Scientist: The binder covers a surface of an autophagy-related protein from Pentapetalae where strands meet helices, with hydrophobic side chains bordered by lysines and arginines.

The target is: MSTSSFKQEHDFEKRHAEAARIREKYPDRIPVIVEKAERSDIPNIDKKKYLVPADLTVGQFVYVIRKRIKLSAEKAIFIFVDNVLPPTGSLMSAIYDERKDEDGFLYVTYSGENTFG

The starting minibinder, 74 residues long, is: SYEEEINKIVRKNIKKLKKLVKKIEKEKDKKKKEKLQRKFFKLFKATLKLINKSGGNIKLMSELLELVLKVMVY

How do they meet?

Colleague: The binder lays its second and third helices across that surface, and its tail pairs backbone to backbone with a target strand. All structures and binding effects here are computed, not measured. Each mutant is compared with the parent sequence, the best design so far.

Scientist: Good or bad for binding: E34->W with R38->E?

Colleague: Neither, in the prediction. On binder helix 2, E38 turns a like-charge encounter with target R29 into a salt bridge, while W34 trades a salt bridge to target K25 for contact with K25 and Y26. Gain and loss may cancel, and the parent sequence stays.

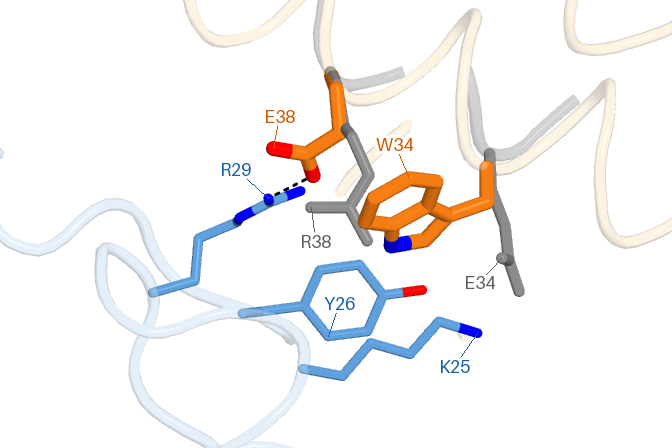
R38->E and E34->W are shown with old side chains gray, new ones orange, and target K25, Y26 and R29 blue. In every panel, a dashed line is a polar contact in that particular model; the text follows the consensus of the predictions, so the two can differ.

Scientist: Does the mutant with R38->Y and L65->A lose affinity?

Colleague: Yes, predicted affinity falls sharply. Binder L65, on helix 3, rests against target Q60 and Y63, and alanine may be too short to cover them. The mutant has no reliable modeled placement, so that is only an inference.

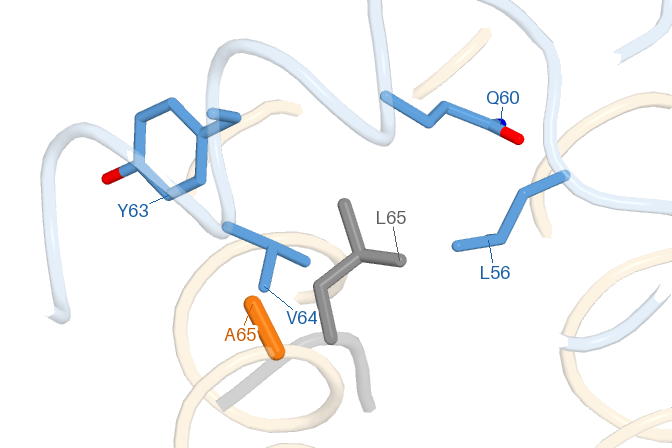
L65->A is shown with target L56, Q60, Y63 and V64.

Scientist: Do you estimate that R38->K, M61->E and M72->Y improve, impair or maintain binding?

Colleague: They likely impair it greatly. Binder M61 touches target Q60, and binder M72 nestles among target V52, F61 and V64. A rigid tyrosine may not fit that hydrophobic hollow, but the new contacts are too uncertain to assign blame.

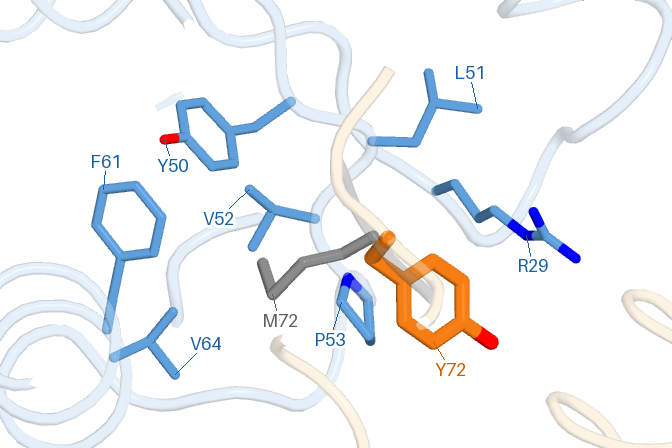
M72->Y is shown with target V52, F61 and V64.

Scientist: Weaker or stronger: the binder with R38->I, K45->H and L69->V?

Colleague: Neither, as modeled, so none is kept. Binder I38 only grazes the target. H45 exchanges a salt bridge with target D55 for hydrogen bonds to D28 and D55, while the shorter binder V69 keeps target V64 and R68 but loses K67.

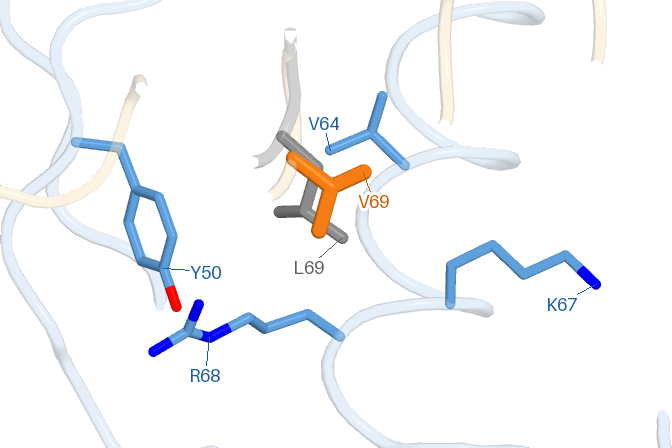
L69->V is shown with target V64, K67 and R68.

Scientist: Would R38->K, F44->M and L69->F make the binder better?

Colleague: Probably not; it looks far worse. Binder M44 keeps target P53 but loses L56, binder F69 loses target K67, and K38 leaves a positive charge near target R29. Poorer packing may outweigh a new contact between binder K45 and target D55.

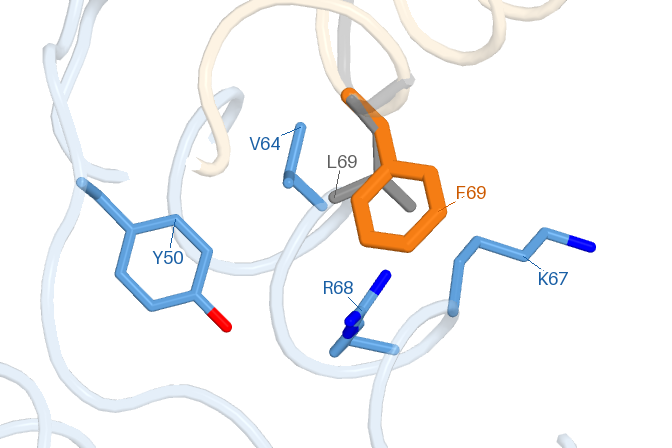
L69->F is shown with target V64, K67 and R68.

Scientist: Is binding worse or better with R38->H and L65->Y?

Colleague: Much worse, by prediction, with no dependable bound structure. Tyrosine may be too bulky where leucine meets target Q60 and Y63. Both replacements of binder L65 come with a change at 38, however, so a preference for leucine is tentative.

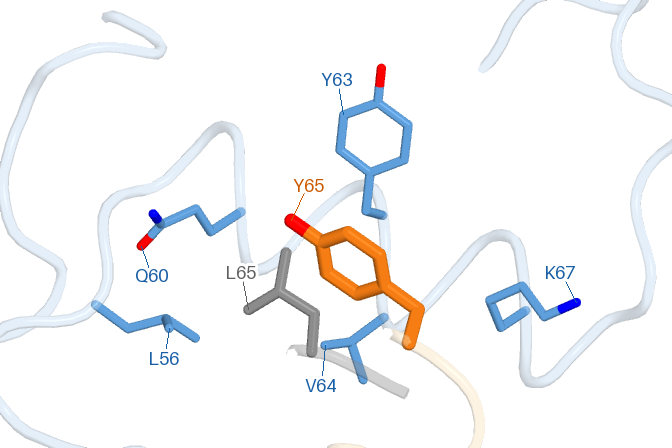
L65->Y is shown with target Q60, Y63 and V64.

Scientist: Are R38->F, K53->M and M72->I good or bad for binding?

Colleague: Very bad, in the model. Binder F38 and M53 make no lasting contact. I72 retains the backbone hydrogen bond to target L51 but lies against Y50 and L51 instead of V52, F61 and V64, suggesting that the hollow is left underfilled.

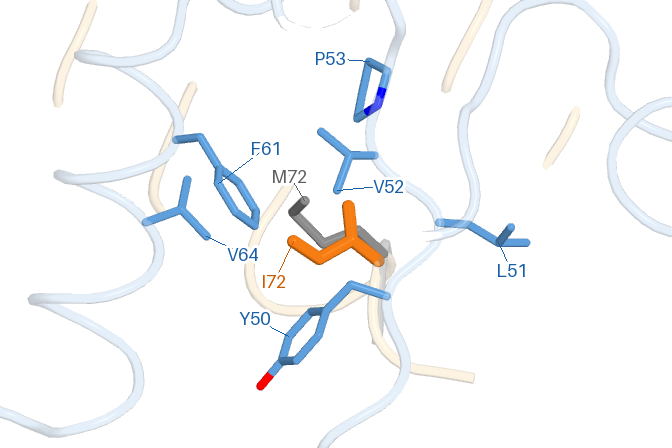
M72->I is shown with target Y50, L51, V52, F61 and V64.

Scientist: Does the S62->A mutant lose affinity?

Colleague: No, predicted affinity is preserved. On binder helix 3, alanine touches target Y63 as serine does, so the hydroxyl seems dispensable. The starting design remains the parent sequence.

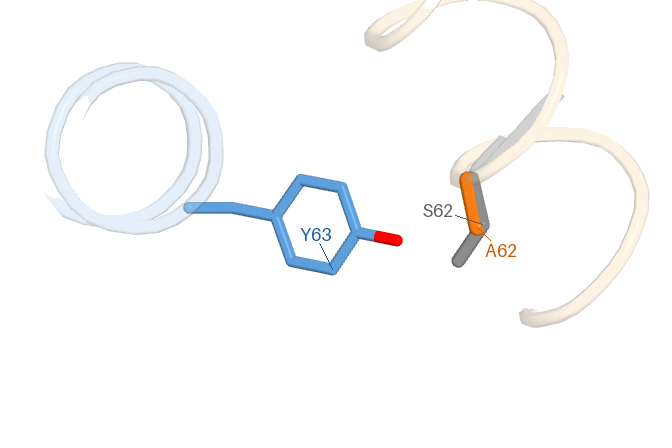
S62->A is shown with target Y63.

Scientist: What is your estimate for F41->Y with N52->S?

Colleague: They likely maintain binding, and neither is adopted. Either aromatic ring at binder position 41 lies against target R29 and P53. Shortening binder N52, also on helix 2, removes only a glancing contact with target Q60.

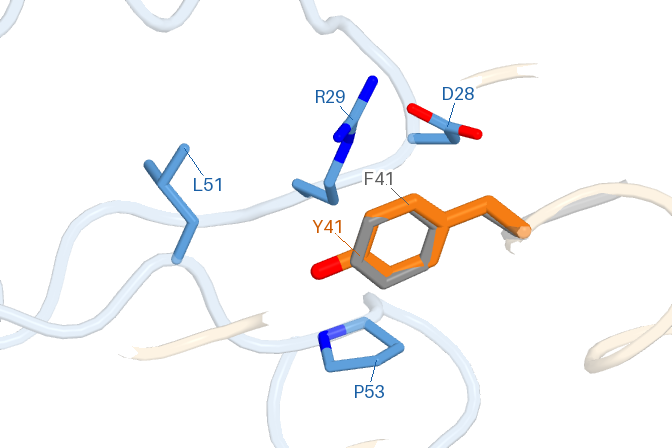
F41->Y is shown with target R29, L51 and P53.

Scientist: Weaker or stronger with R38->D alone?

Colleague: Stronger, by prediction. Aspartate forms a salt bridge with target R29, plausibly turning repulsion into attraction. Unlike the earlier glutamate mutant, this one also leaves binder E34, the partner of target K25, in place. D38 enters the parent sequence.

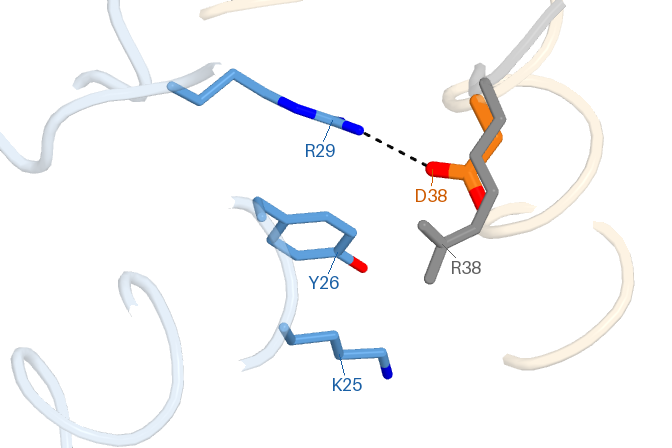
R38->D is shown with target K25, Y26 and R29.

Scientist: Would M72->I by itself make that binder better?

Colleague: Probably not; it looks far worse. The backbone bond to target L51 survives, but contact with V52 and F61 disappears, and binder Y74 loses its hydrogen bond to target E18. Isoleucine branches near the backbone and presumably lacks methionine's flexible reach.

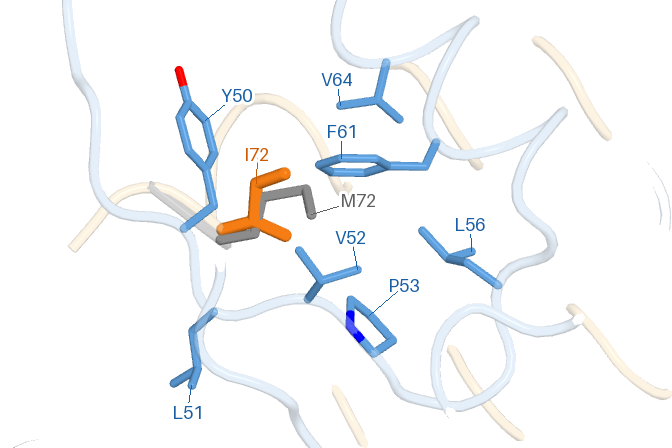
M72->I is shown with target L51, V52 and F61.

Scientist: Is binding worse or better with S1->G, D38->R and M61->L?

Colleague: Worse, as computed. Binder R38 hydrogen-bonds to the backbone of target K25 but gives up the salt bridge to R29. Binder position 1 makes no stable contact and 61 only brushes target Q60, so the charge reversal is the likeliest cause.

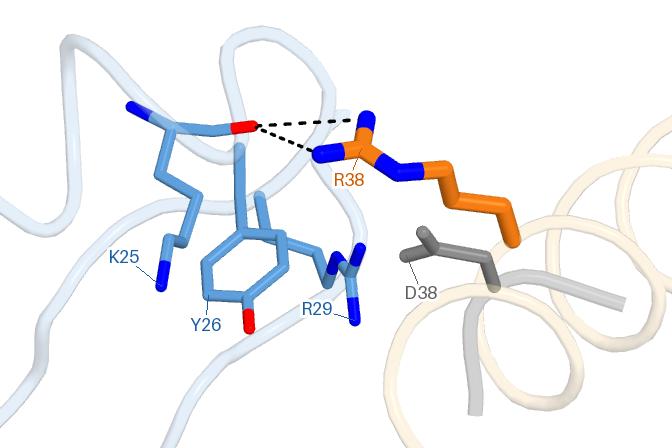
D38->R is shown with target K25, Y26 and R29.

Scientist: Good or bad for binding: M72->I with V73->S?

Colleague: Bad, in the prediction. Binder I72 reaches target V52 this time but still misses F61. In the tail, S73 hydrogen-bonds to target R68, which apparently cannot compensate. The salt bridge from binder K45 to target D55 also goes.

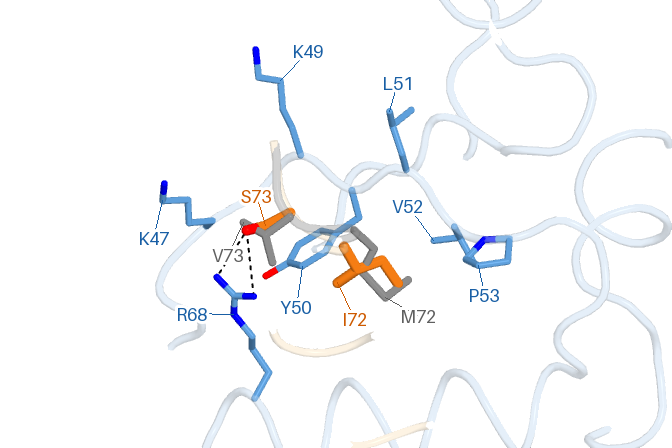
M72->I and V73->S are shown with target K47, Y50, V52 and R68.

Scientist: Does the mutant with D38->I, L69->E and M72->L lose affinity?

Colleague: Yes, it is expected to. Binder E69 gains a salt bridge to target R68, but I38 forfeits the one to target R29, and L72 loses target V52 and F61. Being hydrophobic may not be enough at 72, though these effects cannot be separated.

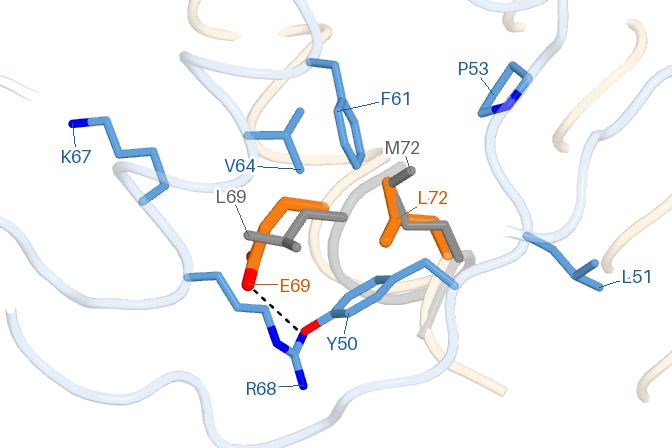
M72->L and L69->E are shown with target Y50, F61, V64 and R68.

Scientist: Do F41->Y and Y74->F improve, impair or maintain binding?

Colleague: They likely improve it, and both join the parent sequence. Binder Y41 adds a hydrogen bond to the backbone of target L51. Binder F74 loses the hydrogen bond to target E18 but stays against I22, K49, Y50 and L51, a largely nonpolar site that may suit phenylalanine. F41->Y appears earlier in a neutral mutant, without its new bond, so neither replacement earns sole credit.

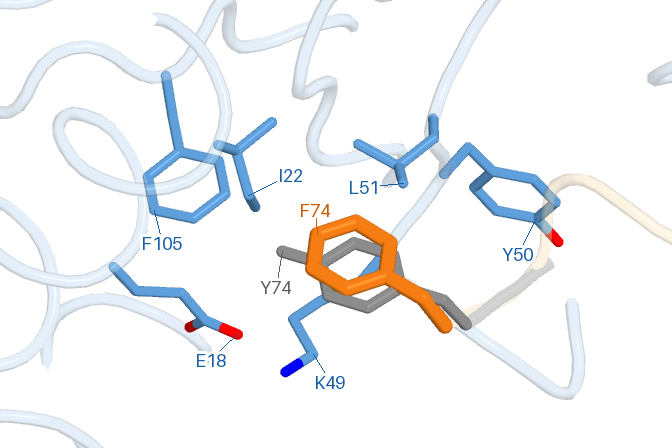
Y74->F is shown with target E18, I22, K49, Y50 and L51.

Scientist: Weaker or stronger with S62->K, E66->D and L69->A?

Colleague: Stronger, as modeled, and all three carry forward. Binder K62 still touches target Y63. D66 keeps the hydrogen bond to that tyrosine, presses against it and gains a salt bridge to target K67. Binder A69 retains target V64 and makes a backbone hydrogen bond to R68. The shorter side chains may let these polar contacts form, although binder L65 loses touch with target V64.

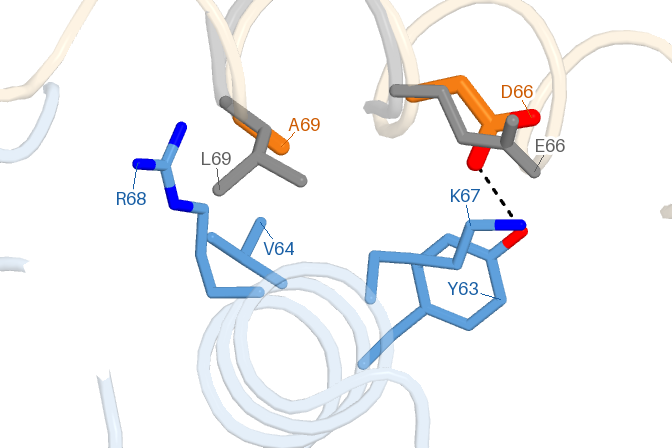
L69->A and E66->D are shown with target Y63, V64, K67 and R68.

Scientist: Would V68->F, A69->W and V73->W make the binder better?

Colleague: Probably not; it looks far worse. Binder F68 adds target V52 and V64 to its contacts, and W73 keeps target K47 and Y50. But W69 loses target V64, and binder D66 no longer presses against target Y63. Three large rings may crowd the interface.

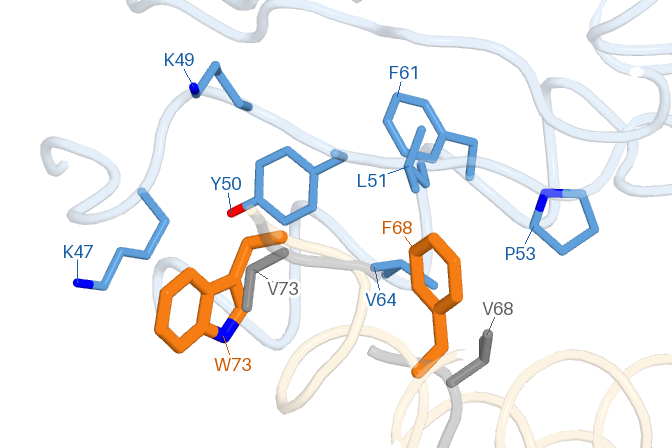
V73->W and V68->F are shown with target K47, Y50, P53 and V64.

Scientist: Which design is best overall?

Colleague: The one carrying R38->D, F41->Y, S62->K, E66->D, L69->A and Y74->F, predicted to bind far better than the start: SYEEEINKIVRKNIKKLKKLVKKIEKEKDKKKKEKLQDKFYKLFKATLKLINKSGGNIKLMKELLDLVAKVMVF

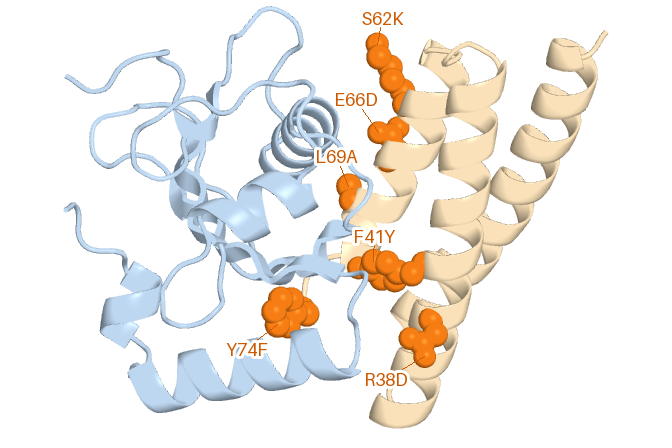
The final complex is shown with the target pale blue, the binder pale orange and the changed side chains as orange spheres.

Scientist: What does this target want from a binder?

Colleague: The predictions favor a hydrophobic center with complementary charges around it. Binder M72 reaches target V52 and F61, binder F74 lies against target I22, and both pair with the target strand through their backbones. Aromatic binder residues at 41 and 44 cover target P53, and leucine at 65 covers target Q60 and Y63. At the edges, acidic binder residues at 34, 38 and 66 meet target K25, R29 and K67, while binder K45 meets target D28.

The predictions argue most directly against isoleucine at binder position 72 and arginine at 38. Less certainly, since those replacements come in groups, they favor keeping M72 over leucine or tyrosine, leaving L65 alone, and avoiding large rings at 68, 69 and 73.